User: How can an antibody grip a surface of strands crowded with glutamate and aspartate, whose charges are already well served by water? The target is a peptidase from Halopseudomonas xinjiangensis.

Target sequence: MRCALLGALFCWPAFTYAGRDIGQDEALRLVEQGTIESLNVLIADALERFPGRFLQAELELDDGRYIYEIEIVTQERRVMELEYDAATRELLDVDEDD

Starting antibody Fv: VH: QVQLVQSGAEVKKPGASVKVSCKASGYNFLEHYMNWVRQAPGQGLEWIGWIGIDVGVTKYNEKFKGRVTMTRDTSISTAYMELSRLRSDDTAVYYCATTKRLPHGALDYWGQGTLVTVSS VL: DIQMTQSPSSLSASVGDRVTITCKASQNIRKYLAWFQQKPGKAPKALIYSADNLQSGVPSRFSGSGSGTDFTLTISSLQPEDFATYYCQQGKRKPYTFGQGTKLEIK

Predicted complex (target, then binder):
């Protein structure tokens, strides 16, 4: 787990191993440009909807859309996978373990 | 390099239980999920479930719910799958598999497989 | 559950041929599709993740394409070591599901 204090970023799990530094640097650049929201904004929204703890996130480009995929564990010990439009903050999908 | 080493083959009678181990190395065990997948002789692949190693939370395919238990021991980087009330159609090779990319569900690295034979 | 259907179930090809294998999902899985190669008596080996990303160490003759429900694995120039069974797998929804497999045999 790496901690970052730039902008709204705090300690979170690493991005994918294949492009972690490049992926994280690119994500920060996209936030600075205003292209996407900060990951911490989406984590806060996810935890407001499903109280618990943040596990991991990934940023991807899918058909011209930036997607945050956010994984949390709820207080009820359920793993939730949420997908957000990283630019608009729209919640696109929720995959529950039930 | 990522390596998943599984316990050896097992022969069981119907009604028994089996516990297969999967020892991981070459990556951060705590940051990943361990999946279990089986393959009956001459058949395709079937996902059994996963365990989140850090949090210890599991998700099982409904087909196996009530008969499968997944656990781990983080001190020795080992995951376990126990299948109870075995039937002859549980005869299969059981694989552990993990990914370094979450939350995609891709199974990037596989153990060598453990043959479980259930016969009278 | 999301069903994954591969076509063809088997095919025969010669070394040097271009081979395509297709996989269709019963629901939109966007790019959450992986391809695996399995040789007899061996564990599956990952080839492609996220529809079109080549796994490390996999020869460049392998490529993947597609999004949504229709996906293709292509081997641009078949080599002797490529004769195996190939599986697709969706990772969008639990339970994760696999195609039934495509057996690629030497002609």

Expert: It has to repay the cost of displacing that water. All structures and outcomes here are predicted by a model, and none has been checked by experiment. HC and LC mark the antibody's heavy and light chains, and numbering is sequential along each chain.

User: What does HC W50D + LC R30W do?

Expert: Computed binding goes down sharply, so the starting design remains the incumbent, the best so far. LC R30 in CDR-L1 forms salt bridges with target E60, D62, E69 and E83, while HC W50 in CDR-H2 has no lasting contact. The variant cannot be placed reliably. Tryptophan cannot replace arginine's charge, a plausible cause, though either swap could contribute.

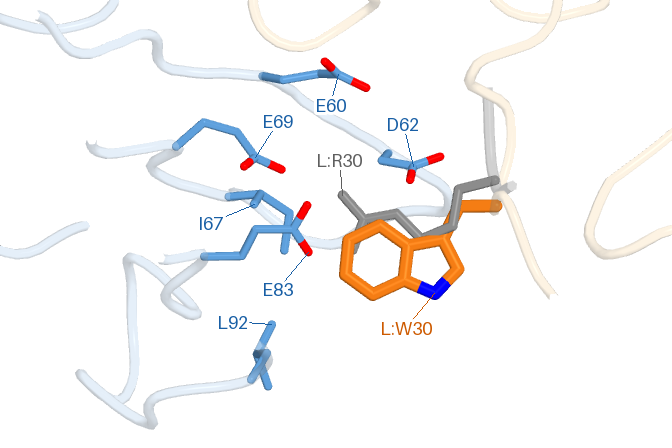
LC R30W near target E60, D62, E69 and E83, with the old side chain gray, the new one orange and target residues blue. Dashes in these pictures mark polar contacts in a single prediction; a bond that most other predictions lack is treated as absent in the text.

User: What about HC V57W + HC R101V?

Expert: The calculation strongly disfavors the pair. HC V57 in CDR-H2 rests against target R77 and V79, and HC R101 in CDR-H3 has no consistent partner. Tryptophan may be too bulky, and losing a positive charge may matter near an acidic surface, but no dependable pose emerges to settle it.

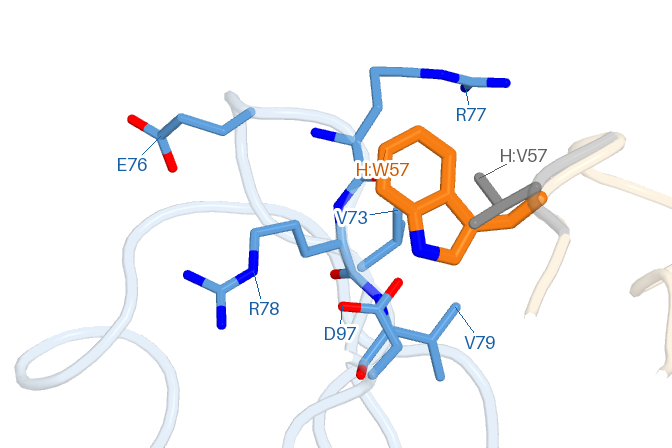
HC V57W overlaid near target V73, R77 and V79.

User: And HC Y33P?

Expert: The antibody is much less likely to bind, by the model. HC Y33 in CDR-H1 lies against target E71 and hydrogen-bonds to it, whereas the variant has no clear binding position. Proline lacks both the aromatic ring and the hydroxyl, and may also distort the backbone.

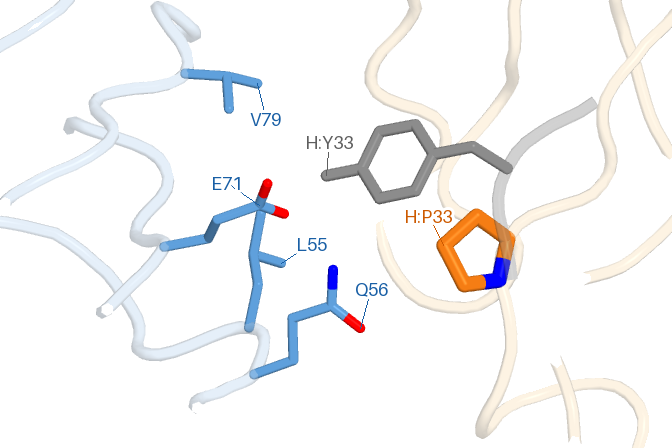
HC Y33P near target L55, Q56, E71 and V79.

User: How does HC Y109Q fare?

Expert: Computed binding is essentially unchanged, and the swap is not kept. Neither tyrosine nor glutamine at this CDR-H3 position holds a contact with the target.

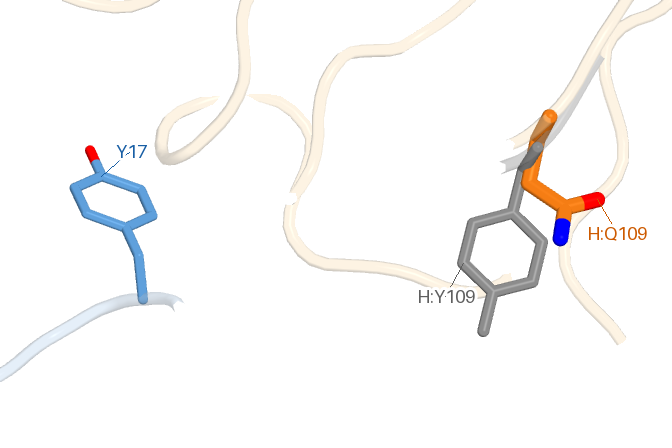
HC Y109Q with target Y17.

User: What happens with HC R101D + LC Y32F?

Expert: The modelled interaction gets much weaker, and the pose becomes uncertain. LC Y32 in CDR-L1 hydrogen-bonds to target E60 and E69, which phenylalanine's side chain cannot do. Reversing the charge at HC 101 could also repel the target's acids, and this round cannot separate the two effects.

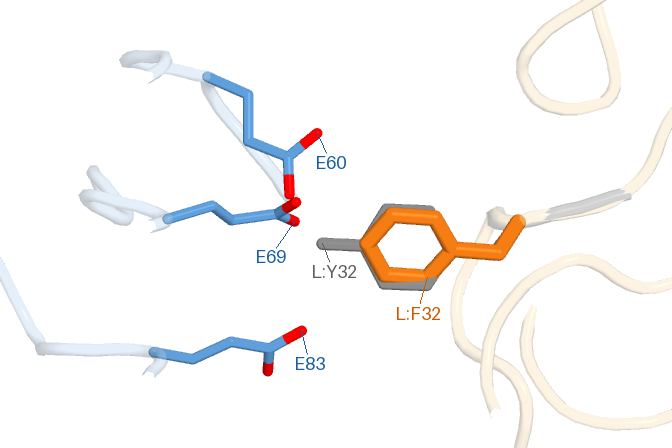
LC Y32F overlaid near target E60, E69 and E83.

User: And with HC Y109V + LC K94Y?

Expert: This is predicted to impair binding severely, leaving no trustworthy pose. LC K94 in CDR-L3 pairs with target E81 and D95, and neutral tyrosine cannot form those salt bridges. That seems the likelier cause, since HC 109 tolerates glutamine, but valine there is not tested alone.

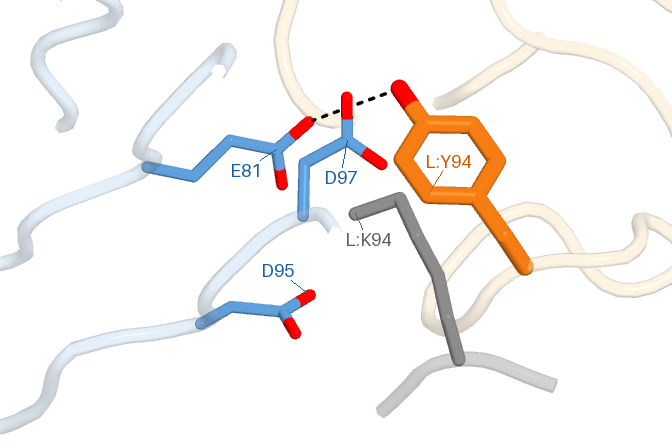
LC K94Y near target E81, D95 and D97.

User: What does LC Q55M do?

Expert: The calculation is indifferent, so the starting design stays. This CDR-L2 position has no persistent target contact with either side chain. Elsewhere, HC L102 settles against target E71, without evident benefit.

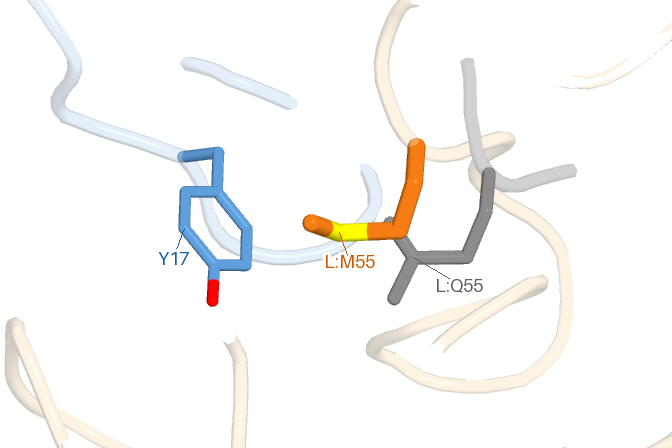
LC Q55M with target Y17.

User: How about HC P103I + LC Y32N?

Expert: Computed binding goes down. HC P103 in CDR-H3 only grazes target E58, and the variant's contacts cannot be read with confidence. Asparagine may be too short to reproduce the bonds from LC Y32 to target E60 and E69, while removing proline could loosen the heavy-chain loop.

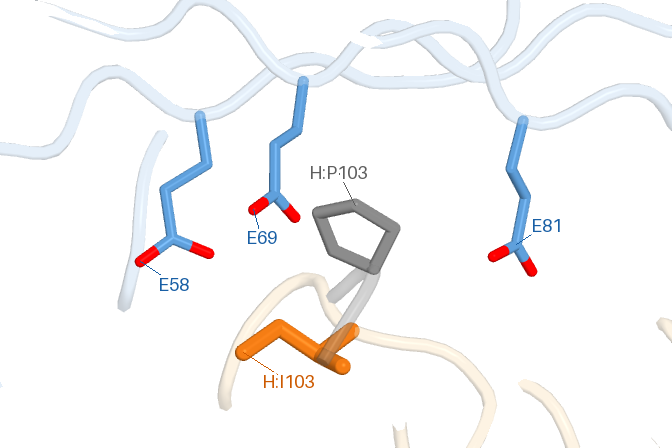
HC P103I overlaid near target E58, E69 and E81.

User: What about HC V55I + HC G56D?

Expert: The calculation favors this pair, which becomes the incumbent. In CDR-H2, HC I55 keeps valine's backbone hydrogen bond to target R77 and, one carbon larger, also reaches target L55. HC D56 makes a backbone hydrogen bond to target R77, which glycine only brushed, and its charge may suit that arginine.

Elsewhere, HC L102 gains a backbone hydrogen bond to target E58. HC H104 bonds to and presses against target E71, while HC Y33 loses its packing there. Neither swap can be credited alone.

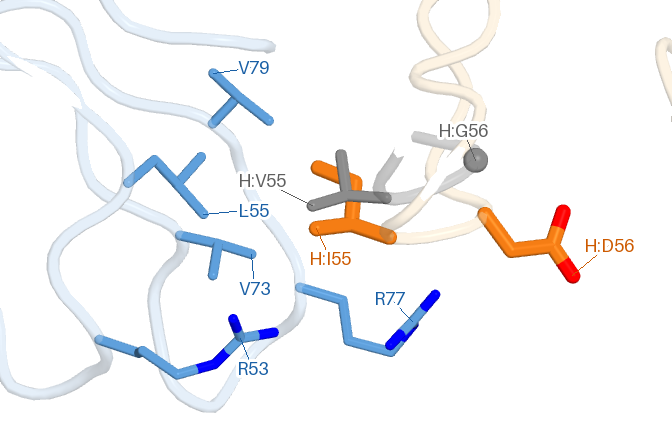
HC V55I + HC G56D near target R53, L55, V73 and R77.

User: How does HC E31D + HC H32Q compare with that?

Expert: The modelled interaction is about as strong, and the incumbent stands. Both CDR-H1 positions are peripheral: HC 31 trades a glancing touch on target R2 for one on Q56, and HC 32 stays unengaged. HC L102 picks up packing on target E69.

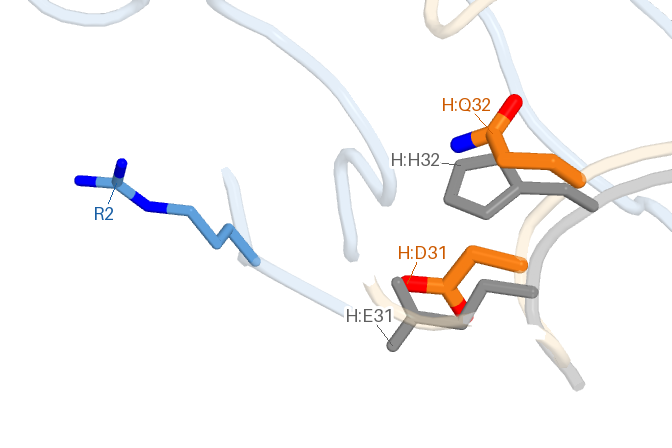
HC E31D + HC H32Q with target R2.

User: And HC P103L?

Expert: Computed binding stays level, so the swap is not adopted. Proline now just skims target E81, whereas leucine lies across target Q56, A57, E58, E69 and E71. LC R93 also gains packing on target D95, and LC K94 a salt bridge to E81. However, HC L102 loses its hold on target E58, and HC H104 its hydrogen bond to E71. The gains and losses may cancel.

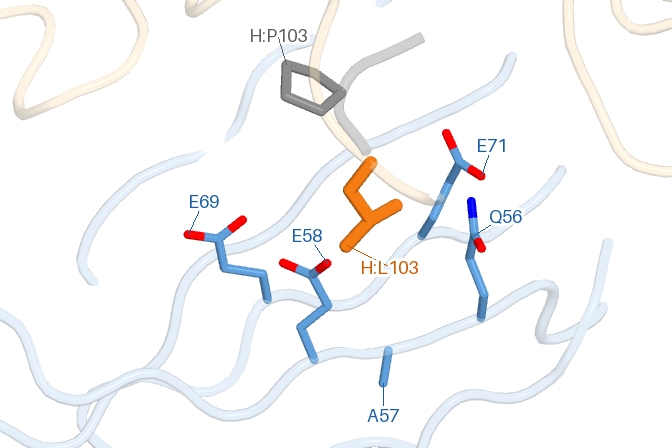
HC P103L overlaid near target Q56, A57, E58, E69 and E71.

User: What does HC L102E do?

Expert: It is predicted to impair binding. This CDR-H3 leucine sits against target Q56 and E58, with a backbone hydrogen bond to the latter, while glutamate hardly reaches either. HC H104 shifts from target E71 to E69, and LC K94 gains a bridge to target E81. Lost packing and repulsion between carboxylates probably outweigh that gain.

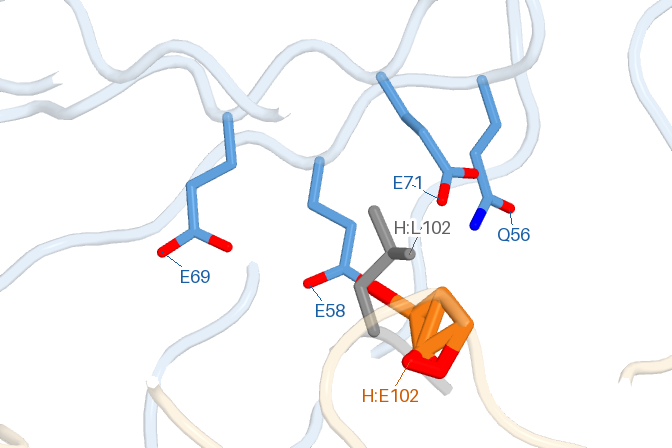
HC L102E near target Q56, E58, E69 and E71.

User: What happens with HC P103L + LC Y32H?

Expert: The modelled interaction gets stronger, and both swaps enter the incumbent. HC L103 again spans target Q56, A57, E58, E69 and E71, while LC H32 keeps tyrosine's hydrogen bond to target E69 but not E60. The pose shifts: HC L102 leaves target Q56 and E58 for E71, HC H104 bonds to target E58, and LC K94 bridges to target E81.

Since HC P103L alone is neutral, the histidine appears to help in its company, perhaps because a smaller ring lets the interface resettle. Its effect without the leucine is unknown.

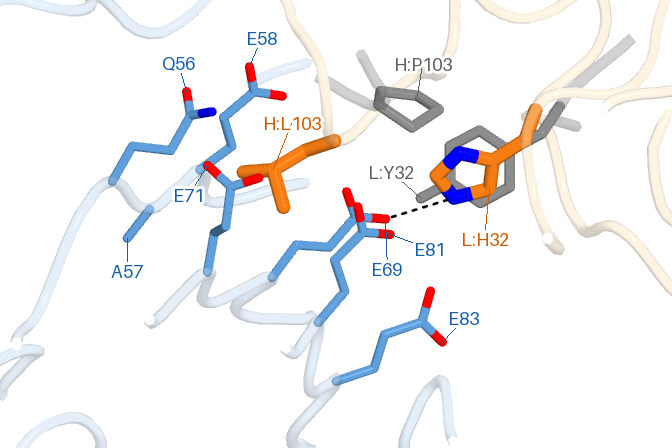
HC P103L + LC Y32H near target Q56, E58, E69, E71 and E83.

User: How does HC Y33A fare?

Expert: Computed binding drops steeply. Tyrosine's hydrogen bond and packing with target E71 disappear, and alanine replaces neither. LC K94 also loses its bridge to target D95, although HC L102 regains target Q56. With both alanine and proline disfavored, the missing tyrosine side chain is the simplest explanation.

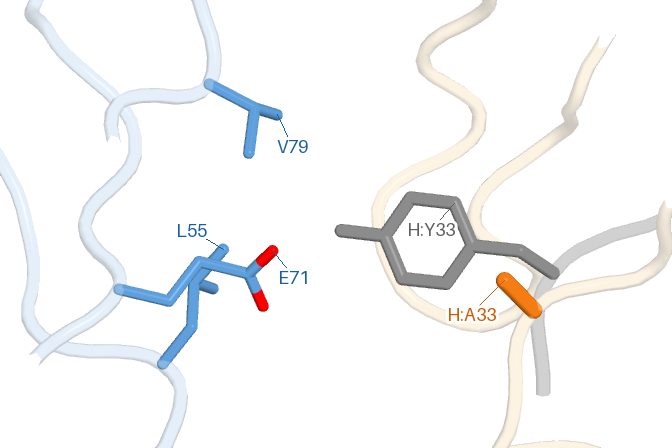
HC Y33A near target L55, E71 and V79.

User: What about LC R93G?

Expert: The antibody is less likely to bind, by the model. This CDR-L3 arginine forms a salt bridge with target D93, and glycine offers no contact in return. Lost charge or added flexibility could be responsible.

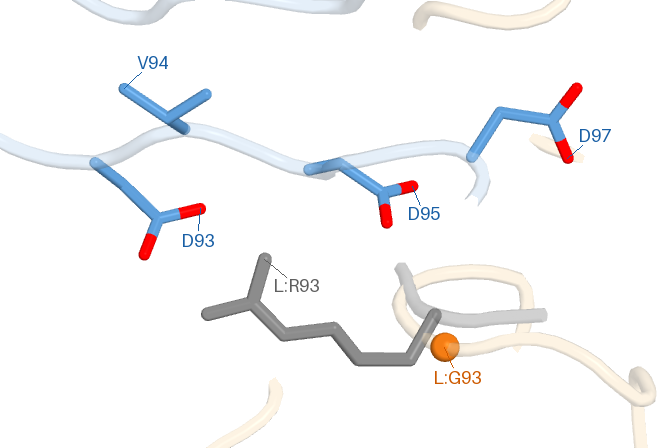
LC R93G near target D93, V94, D95 and D97.

User: And LC R93I?

Expert: The calculation disfavors it too. Isoleucine gives up the bridge to target D93 and merely brushes D95. LC K94 loses its bridge to target D95, and LC K31 its packing on target R20. Since a bulky, less flexible residue also falls short, charge is probably what matters here.

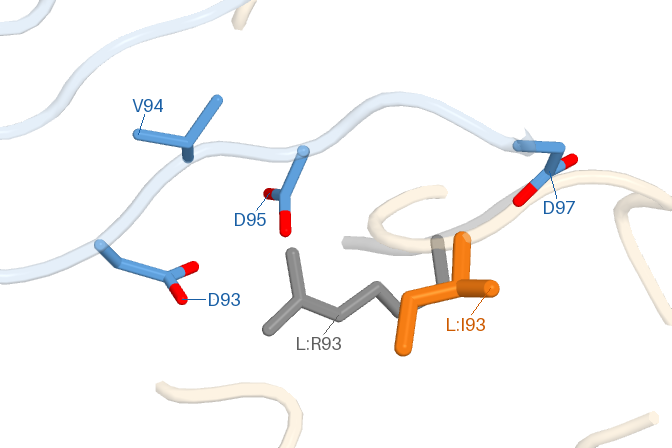
LC R93I near target D93, V94, D95 and D97.

User: What does LC K31N do?

Expert: Computed binding goes up, and the swap joins the incumbent. The CDR-L1 lysine lies against target R20, putting two positive charges together. Neutral asparagine instead hydrogen-bonds to target E60, so it likely relieves repulsion while adding a bond. HC L102 also regains target Q56, and HC H104 moves its hydrogen bond from target E58 to E69.

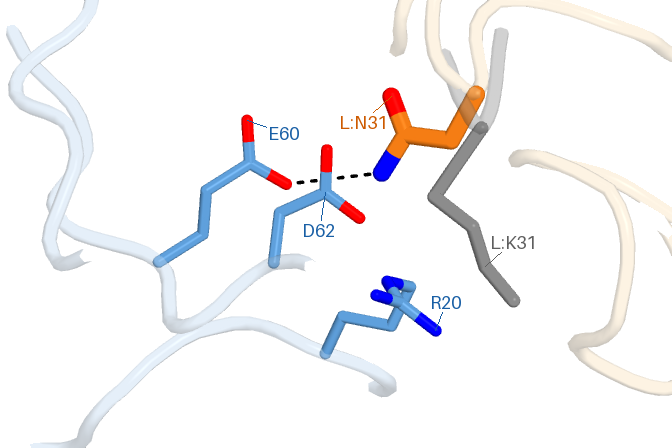
LC K31N near target R20, E60 and D62.

User: How about HC L102Q + HC L103M?

Expert: Predicted binding holds steady, and the pair is not kept. In this incumbent, HC L102 covers target Q56, A57, E58 and E69, while HC L103 no longer has a stable contact. The swaps reverse those roles: HC Q102 only grazes target Q56 and E71, and HC M103 covers target Q56 to E58 and E69 to E71.

HC R101 gains a salt bridge to target E58, but LC H32 loses its bond to target E83 and LC D52 its bridge to target R20. One loop position seems able to compensate for its neighbor.

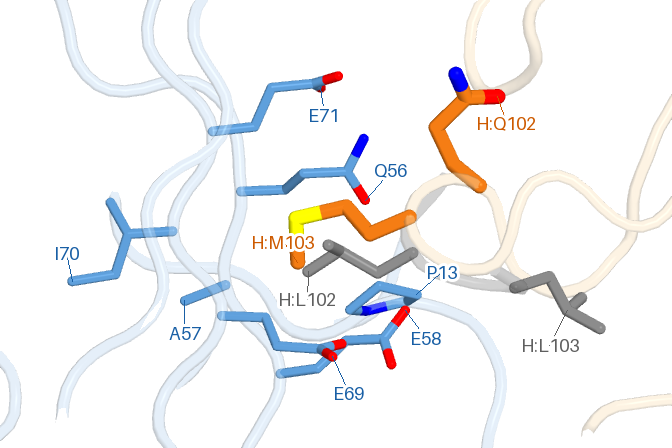
HC L102Q + HC L103M overlaid near target Q56, E58, E69 and E71.

User: Which design is best overall?

Expert: The one carrying HC V55I + HC G56D + HC P103L + LC K31N + LC Y32H. The calculation favors it by a wide margin over the start, and its interface is predicted with confidence.

Final sequences: VH: QVQLVQSGAEVKKPGASVKVSCKASGYNFLEHYMNWVRQAPGQGLEWIGWIGIDIDVTKYNEKFKGRVTMTRDTSISTAYMELSRLRSDDTAVYYCATTKRLLHGALDYWGQGTLVTVSS VL: DIQMTQSPSSLSASVGDRVTITCKASQNIRNHLAWFQQKPGKAPKALIYSADNLQSGVPSRFSGSGSGTDFTLTISSLQPEDFATYYCQQGKRKPYTFGQGTKLEIK

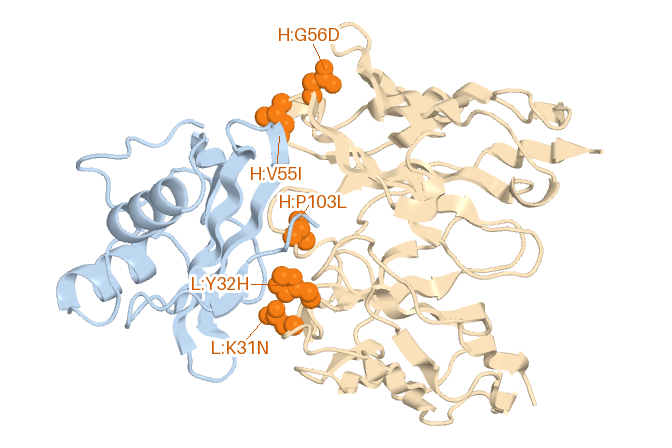
The whole final complex, with the target pale blue, the antibody pale orange and side chains that differ from the start as orange spheres.

User: So what does this target want from a binder?

Expert: The predictions favor positive side chains facing its acids: LC R30 at target E60, D62, E69 and E83, LC K92 at E83 and D93, LC R93 at D93, and LC K94 at E81 and D95. Of these, only LC R93 is tested alone. They also favor hydrogen-bond donors, notably HC Y33 at target E71, along with LC N31 at E60 and LC H32 at E69 and E83.

In CDR-H3, the modelled interface uses a nonpolar side chain at HC 102 or 103 across target Q56 to E58, flanked by HC R101 at target E71 and HC H104 at E69. In CDR-H2, it favors HC I55 with D56, combining packing on target L55 with backbone bonds to R77, while HC W50 and V57 rest on target V79 and R77.

The predictions argue against removing HC Y33, stripping charge from the light-chain salt bridges, or placing an acid at HC 102. They also prefer neutral asparagine to lysine beside target R20: even on an acidic target, each charge has to suit its immediate neighbors.